# Reshaping a nanobody against an NTF2 fold immunity protein

The target is a bacterial protein containing an NTF2 fold immunity protein domain. Its site is a largely hydrophobic patch of helices and loops, bordered by charged residues.

Target sequence: MSVENAKLVLENFINQMKDWEKKWGNILEKNPDLIFNEEGMESRLNELVMIQNEYLSDKALSLKQDRRITLTFGIPPEYEQVISKENIINERKIEFYTKNNEGKESRFYTLIYENNNWKIDIMKIDSLDWKSSRQVF

Starting nanobody: QVQLQESGGGLVQAGGSLRLSCAASGTTISNFVMGWYRQAPGKERELVAGIDNRGYTFYADSVKSRFTISRDNAKNTVYLQMNSLKPEDTAVYYCAAVDALTPPKLYWGQGTQVTVSS

In silico complex, binder last:
Amino acid sequence: MSVENAKLVLENFINQMKDWEKKWGNILEKNPDLIFNEEGMESRLNELVMIQNEYLSDKALSLKQDRRITLTFGIPPEYEQVISKENIINERKIEFYTKNNEGKESRFYTLIYENNNWKIDIMKIDSLDWKSSRQVF
Amino acid sequence: QVQLQESGGGLVQAGGSLRLSCAASGTTISNFVMGWYRQAPGKERELVAGIDNRGYTFYADSVKSRFTISRDNAKNTVYLQMNSLKPEDTAVYYCAAVDALTPPKLYWGQGTQVTVSS
């Protein structure tokens, strides 16, 4: 239950999401018909769901799938971000901010220790320089 | 139940312009990828243009620079502005929408006829 372990979990999630976005962005850019094909969409969705099942908490996974899914070409990747700040709440809960390629802290994550692993419980996206935010999951 | 309704088709002279609309009902389209397909007599349906939920657009080579897809999520509507129309643009134009349900769901409109006379 260490901050290092929680940070590694979040970094791995961000990198897998970024890689998923880059893979499908390239595929769809070369053949955009695939996004209007139910089988092509299913493959893309199944890969996303596999990542989410590995990293998200039970609470986050209980939300409707449409709140957790991005139907974008991934150009540029939304998950191309780095952790900029961490805030330890307690032994089982840590908060992180991430910043984008422009240096803006644009996302917020809450990780919780659940079922002997660190899991991602909440992600929020900044609005109006954190005067408001949108919770994705 | 999700429905897509196209409008704005018609007869136009070559070089003219038309603006197609696709109004959605039964859901909000803000998280959908939207597109336009067309089918000319005796040909397969082909992708014309698409726009993702963040506003990224893509076009078939045959319509690039002449057509513009856009979306207005507040009006639950997607548009296709068609300029410099040619007789080969004559087709039935269909709106398409994809959501991210499990399984993923593809929706089609009923189509609107565009006829470009020489």
């Amino acid at each position: 239950m260490s901050v290092e372990n929680a940070k590694l979990v979040l970094e791995n999630f961000i990198n897998q999401m970024k890689d998923w976005e880059k893979k499908w962005g390239n595929i769809l850019e070369k053949n955009p018909d695939l996004i209007f094909n139910e089988e092509g969409m299913e493959s893309r969705l199944n890969e996303l769901v596999m990542i989410q099942n590995e990293y998200l908490s039970d609470k986050a996974l209980s939300l409707k799938q449409d709140r957790r899914i991005t139907l974008t070409f991934g150009i540029p990747p939304e998950y191309e971000q780095v952790i900029s700040k961490e805030n330890i709440i307690n032994e089982r809960k840590i908060e992180f901010y991430t910043k984008n390629n422009e240096g803006k802290e644009s996302r917020f994550y809450t990780l919780i220790y659940e079922n002997n692993n660190w899991k991602i419980d909440i992600m929020k996206i900044d609005s109006l320089d954190w005067k408001s935010s949108r919770q994705v999951f | 139940q999700v429905q897509l309704q196209e409008s704005g088709g018609g007869l136009v002279q070559a070089g003219g312009s038309l603006r197609l609309s696709c109004a959605a009902s039964g859901t909000t389209i803000s998280n959908f990828v939207m597109g336009w397909y067309r089918q000319a007599p005796g040909k397969e349906r082909e992708l014309v243009a698409g726009i993702d939920n963040r506003g990224y657009t893509f076009y078939a080579d045959s319509v690039k620079s002449r057509f513009t897809i856009s979306r207005d999520n507040a009006k639950n509507t997607v548009y296709l502005q068609m300029n410099s129309l040619k007789p080969e643009d004559t087709a039935v134009y269909y709106c398409a929408a994809v959501d991210a349900l499990t399984p993923p769901k593809l929706y089609w409109g009923q189509g609107t006829q565009v006829t470009v006379s020489s």

Numbering runs sequentially along each chain, not by an antibody scheme. Target Phe36 lies against the nanobody's framework, target Met41 and Leu45 meet CDR3, and the target loop from Thr72 to Glu78 faces CDR2. All structures and changes in binding described here are computed, not measured.

## Design 1: Tyr56Arg, Leu101Asn, Thr102Ser

In the starting nanobody, CDR2 Tyr56 rests on target Phe73 and Ile75, while CDR3 Leu101 and Thr102 graze target Leu45. The replacements are predicted to impair binding severely. No reliable pose emerges, perhaps partly because arginine suits those hydrophobic neighbours poorly.

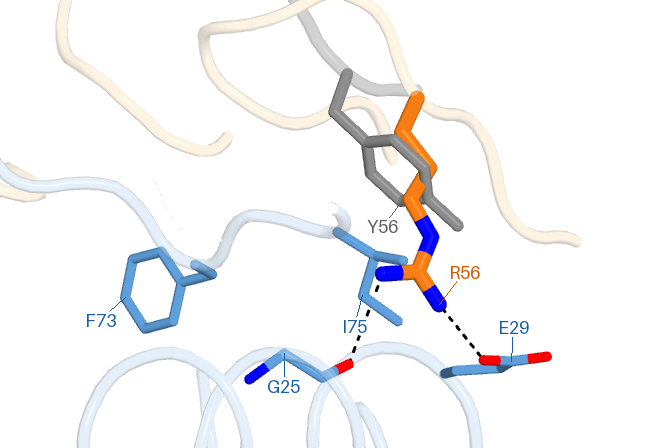
Tyr56Arg is shown near target Glu29, Phe73 and Ile75, with the old side chain gray, the new orange and target residues blue. Dashes in these pictures mark polar contacts in a single prediction; the description keeps to bonds found in a majority of the models.

## Design 2: Asn31Tyr, Tyr56Ile, Leu106Phe

Tyr56 changes again, alongside CDR1 Asn31, which brushes target Asp66 and Leu71, and CDR3 Leu106, which contacts target Phe36 and Glu38. Predicted affinity is far lower than at the start. Without a dependable model of the complex, no single replacement can be blamed.

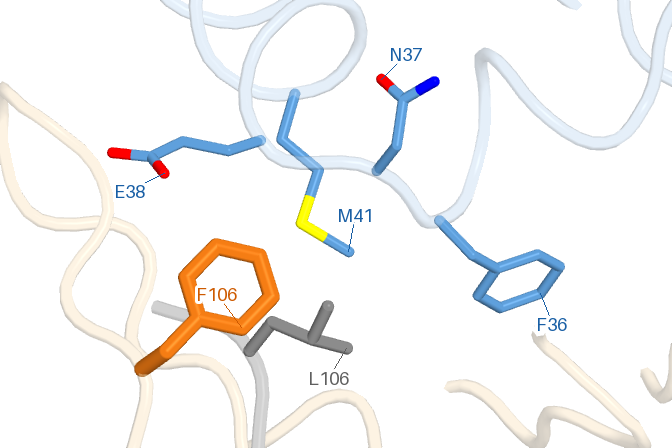
Leu106Phe is shown beside target Phe36, Glu38 and Met41.

## Design 3: Asn31Tyr, Arg54Lys, Ala100Leu, Leu101Gly

CDR2 Arg54 forms a salt bridge with target Glu78, CDR3 Ala100 touches target Leu71, and binder Asn31 and Leu101 make only glancing contacts. This combination is predicted to improve binding and becomes the current lead.

Lys54 keeps the salt bridge, Tyr31 meets target Leu71, and Leu100 reaches target Met41 and Phe73. The two enlarged side chains plausibly bury more hydrophobic surface.

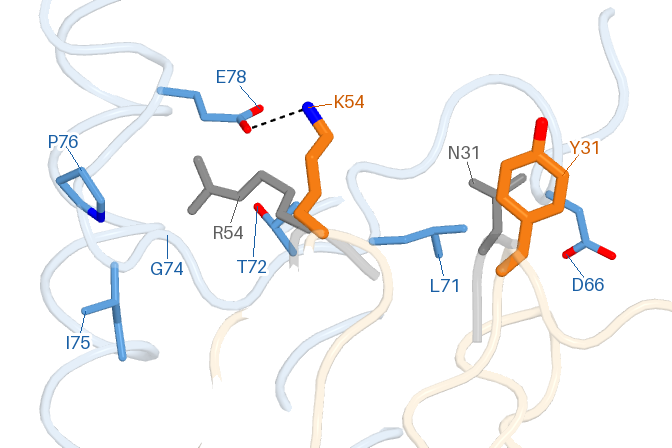
Arg54Lys and Asn31Tyr appear with target Leu71, Thr72 and Glu78.

## Design 4: Tyr31Leu, Gly35Asp, Ala96Pro

Binder Tyr31 lies on target Leu71, while the small Gly35 of CDR1 and Ala96 of CDR3 adjoin target Phe36. Replacing them is predicted to be very harmful. The pose is uncertain, but aspartate and proline may spoil the nonpolar space that receives the phenyl ring.

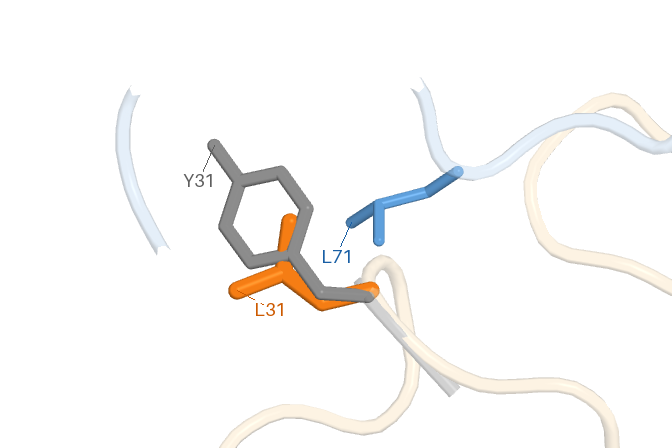
Tyr31Leu, laid onto the current lead's pose, is shown with target Leu71.

## Design 5: Tyr56Pro, Phe58Met, Pro104Asp

In CDR2, Tyr56 hydrogen-bonds to target Glu29 and Phe58 covers target Pro32, Ile35 and Phe36. CDR3 Pro104 sits against target Met41, Glu42 and Leu45. The changes are predicted to diminish binding sharply, and no trustworthy pose results. Losing two aromatic rings and placing an acid near target Glu42 could both contribute.

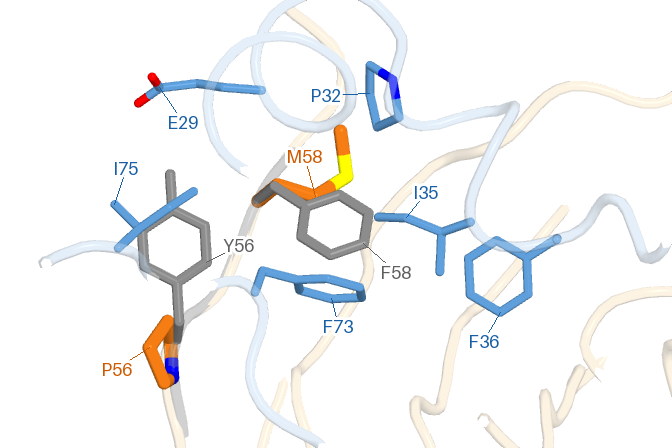
Phe58Met and Tyr56Pro, laid onto the current lead's pose, appear with target Glu29, Pro32, Phe36 and Ile75.

## Design 6: Tyr31Phe, Val33Ile, Leu106Tyr

Binder Tyr31 contacts target Leu71, CDR1 Val33 contacts target Ile35 and Phe73, and the Leu106 backbone hydrogen-bonds to target Glu38. Predicted affinity is much lower after these replacements.

Phe31 finds no stable partner, Ile33 retains only target Ile35, and Tyr106 loses the hydrogen bond. Binder Pro104 also leaves target Met41, suggesting that CDR3 has shifted.

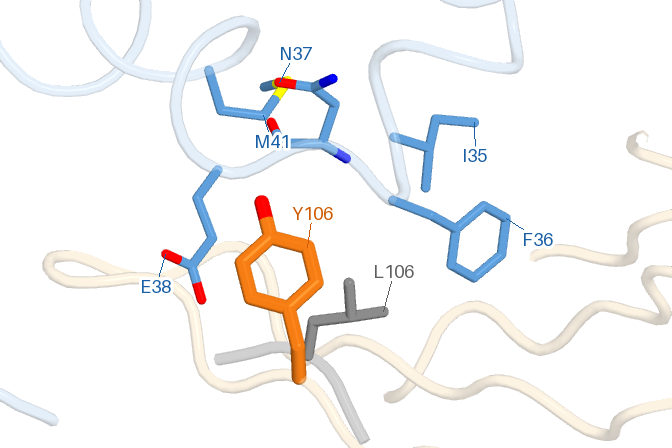
Leu106Tyr is shown near target Phe36, Asn37 and Glu38, with the old binder laid onto the new pose.

## Design 7: Val33Ile, Asp52Thr, Thr102Arg

Val33Ile returns with different companions. CDR2 Asp52 hydrogen-bonds to the backbone of target Phe73, and CDR3 Thr102 to target Gln65. The set is predicted to boost binding and is carried forward.

Arg102 lies along target Leu45 and Val49, while Thr52 makes little contact. New hydrogen bonds join binder Asn53 to target Thr72 and the Leu100 backbone to target Arg44, perhaps offsetting those lost. Ile33 is evidently tolerated in this setting.

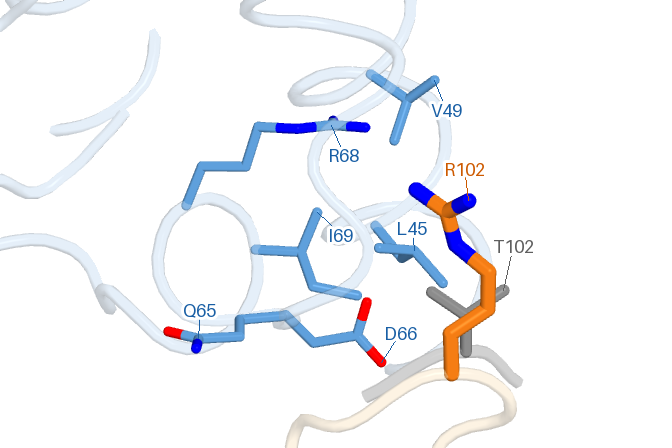
Thr102Arg appears with target Leu45, Val49 and Gln65.

## Design 8: Phe32Met, Asn53Asp, Arg102Pro

CDR1 Phe32 has no lasting contact, CDR2 Asn53 hydrogen-bonds to target Thr72, and Arg102 touches target Leu45 and Val49. Predicted affinity is higher with the replacements, making this the current lead.

The new residues explain little: Met32 stays off the target, Asp53 loses the hydrogen bond, and Pro102 makes only light contact. However, binder Tyr31 gains target Arg68 and Ile69, and Ile33 gains target Phe73. Proline may help indirectly by stiffening CDR3.

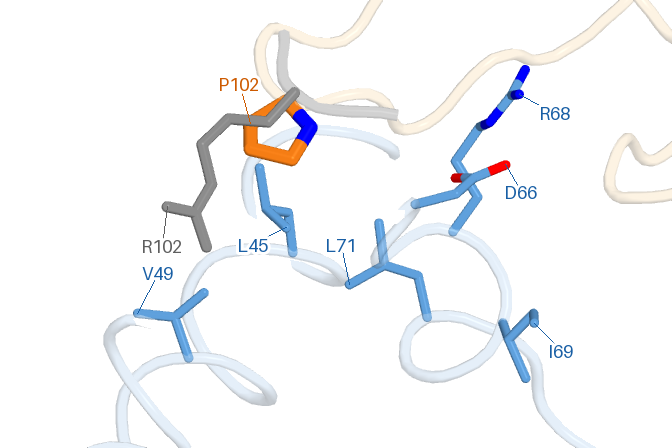
Arg102Pro is shown among target Leu45, Val49 and Leu71.

## Design 9: Asp53Leu, Leu100Ile, Pro102Leu

Binder Leu100 nestles among target Met41, Arg44, Leu45 and Leu71, with Pro102 at the edge of that patch and Asp53 on target Thr72. This design is predicted to impair binding.

Ile100 keeps only target Met41, and Tyr31 loses its partners, although Leu102 meets target Leu45 and Ile69. Isoleucine, branching nearer the backbone, may fit less well than leucine.

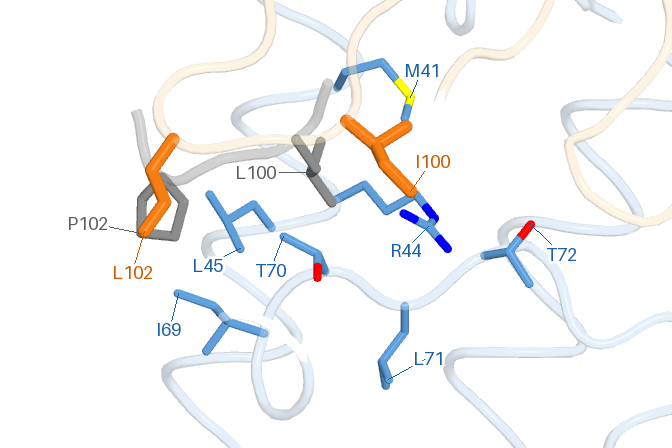
Leu100Ile and Pro102Leu appear with target Met41, Leu45 and Ile69.

## Design 10: Asp53Asn, Gly101Leu, Pro102Ala

Binder Asp53 touches target Thr72, while Gly101 and Pro102 skim target Leu71. Replacing all three is predicted to be harmful.

Leu101 and Ala102 both engage target Gln65, but Asn53 loosens and binder Lys54 loses target Thr72 and Phe73. The CDR3 gains apparently do not repay the CDR2 losses.

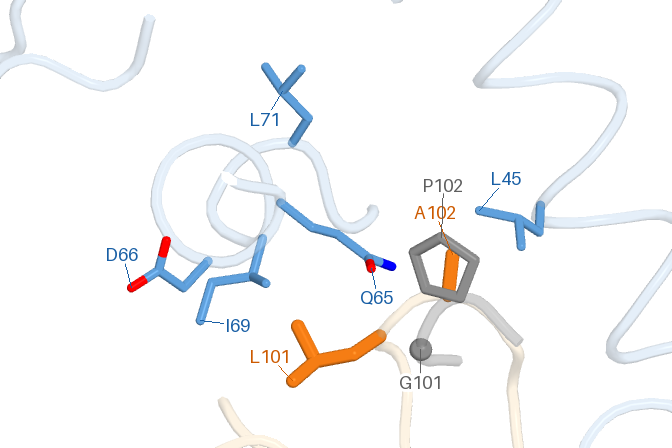
Gly101Leu and Pro102Ala are shown near target Leu45, Gln65 and Leu71.

## Design 11: Asp99Thr, Leu100Gln, Pro102Leu

In CDR3, Asp99 grazes target Met41, Pro102 grazes target Leu45, and Leu100 contacts both. The variant has lower predicted affinity.

Gln100 hydrogen-bonds to target Arg44 and touches target Thr72, but gives up leucine's hydrophobic partners. A polar amide seems a poor substitute here.

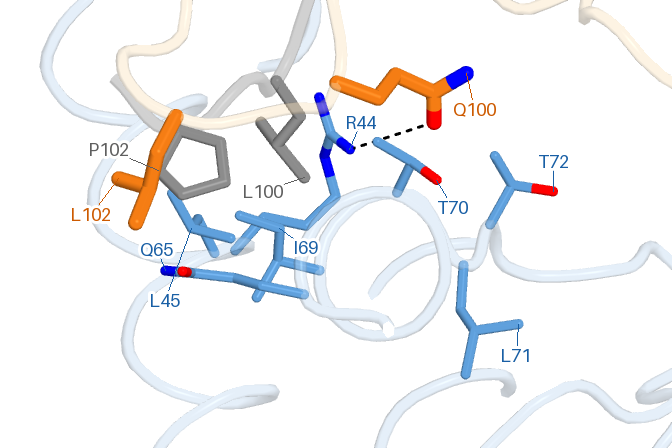
Leu100Gln and Pro102Leu appear beside target Arg44, Leu45 and Thr72.

## Design 12: Tyr31Phe, Tyr56Val, Val98Gln

Binder Tyr31 rests on target Arg68 and Ile69, Tyr56 spans target Leu28, Glu29 and Ile75, and CDR3 Val98 meets target Ile35, Phe36 and Met41. Together the replacements are predicted to diminish binding.

Phe31 preserves its contacts, but Val56 reaches only target Ile75. Gln98 trades some packing for hydrogen bonds to target Arg44 and the Ile35 backbone. Reduced hydrophobic coverage is a likely cost.

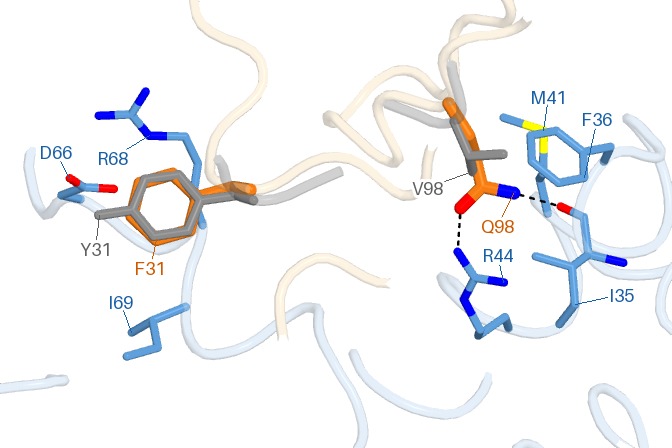
Val98Gln and Tyr31Phe are shown with target Ile35, Arg44, Arg68 and Ile69.

## Design 13: Gly35Arg, Lys54Arg, Phe58Leu

Binder Gly35 and Phe58 border target Phe36, and Lys54 pairs with target Glu78. These changes are predicted to impair binding greatly, leaving no credible pose. The starting nanobody accommodates Arg54, so crowding at binder position 35 or loss of the ring at 58 seems the likelier cause.

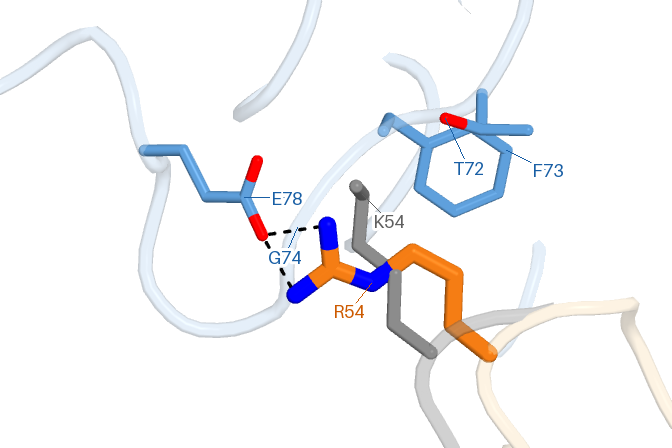
Lys54Arg appears with target Thr72, Phe73, Gly74 and Glu78.

## Design 14: Asp53Glu, Lys54Phe, Tyr56Lys

These three CDR2 residues contact the target loop, where Lys54 bonds to target Thr72 and Glu78. Predicted affinity is lower than the current lead's.

Glu53 stays on target Thr72, and Phe54 touches target Arg68 and Thr72 but forms neither bond. Lys56 retains only target Ile75. The lost polar pairings probably matter.

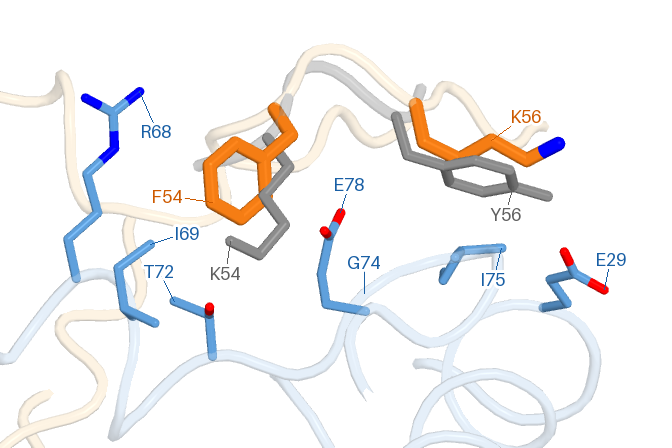
Lys54Phe and Tyr56Lys are shown near target Glu29, Thr72, Ile75 and Glu78.

## Design 15: Tyr31Val, Asp99Ser, Pro104Leu

Binder Tyr31 covers target Arg68 and Ile69, while Asp99 brushes the target helix on which Pro104 sits. The combination is predicted to be harmful.

Leu104 keeps proline's partners and Ser99 remains peripheral, but Val31 has no persistent contact. Valine may simply be too short.

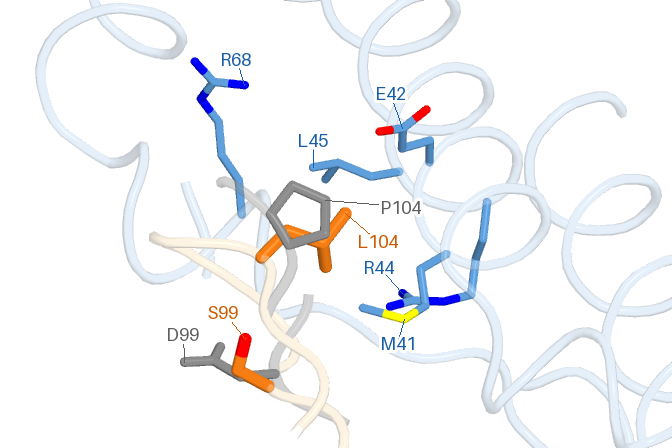
Pro104Leu and Asp99Ser appear with target Met41, Glu42, Arg44 and Leu45.

## Design 16: Ile33Glu, Lys54Ile, Asp99Tyr, Pro102Ile

Binder Ile33 contacts target Ile35 and Phe73, Lys54 grips the target loop, and Asp99 and Pro102 touch only lightly. This set is predicted to diminish binding drastically.

Glu33 forms a salt bridge with target Arg44, and Tyr99 and Ile102 add contacts, but Ile54 nearly detaches. Burying an acid while losing the bridge to target Glu78 may outweigh the gains.

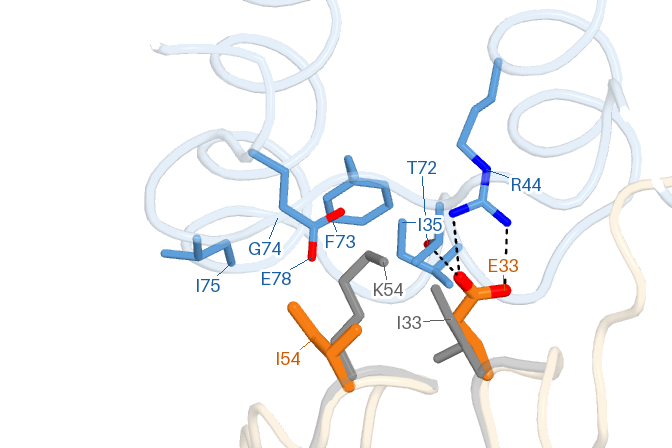
Ile33Glu and Lys54Ile are shown among target Ile35, Arg44, Thr72 and Glu78.

## What this target wants from a binder

Design 8 is the best overall, with far higher predicted affinity than the start. It carries Asn31Tyr, Phe32Met, Val33Ile, Asp52Thr, Asn53Asp, Arg54Lys, Ala100Leu, Leu101Gly and Thr102Pro.

Final nanobody: QVQLQESGGGLVQAGGSLRLSCAASGTTISYMIMGWYRQAPGKERELVAGITDKGYTFYADSVKSRFTISRDNAKNTVYLQMNSLKPEDTAVYYCAAVDLGPPPKLYWGQGTQVTVSS

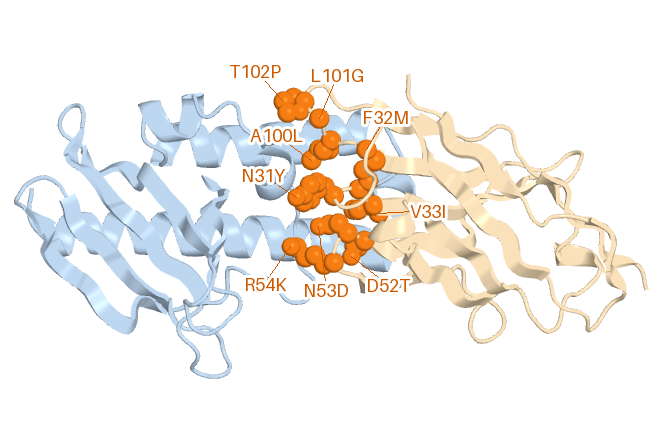
The final complex shows the target in pale blue, the binder in pale orange and the side chains that differ from the start as orange spheres.

The predictions favor a hydrophobic cradle for target Phe36, built from binder framework Tyr37 and Leu47 together with Phe58, Ala96, Val98 and Leu106, with Gly35 leaving room. Binder Leu100 and Pro104 cover target Met41 and Leu45, supported by an aromatic residue at position 31 and an aliphatic one at 33. In CDR2, they favor a positive charge at 54 for target Glu78, and tyrosine at 56 for target Glu29 and Ile75.

They disfavor large or charged residues at binder position 35, polar ones at 33, 98 or 100, and removal of the rings at 56 and 58. Because every design changes several residues, each preference remains an inference. Across the designs, extra contacts around binder positions 101 and 102 do not appear to compensate for disturbing the hydrophobic core or the hold of Lys54.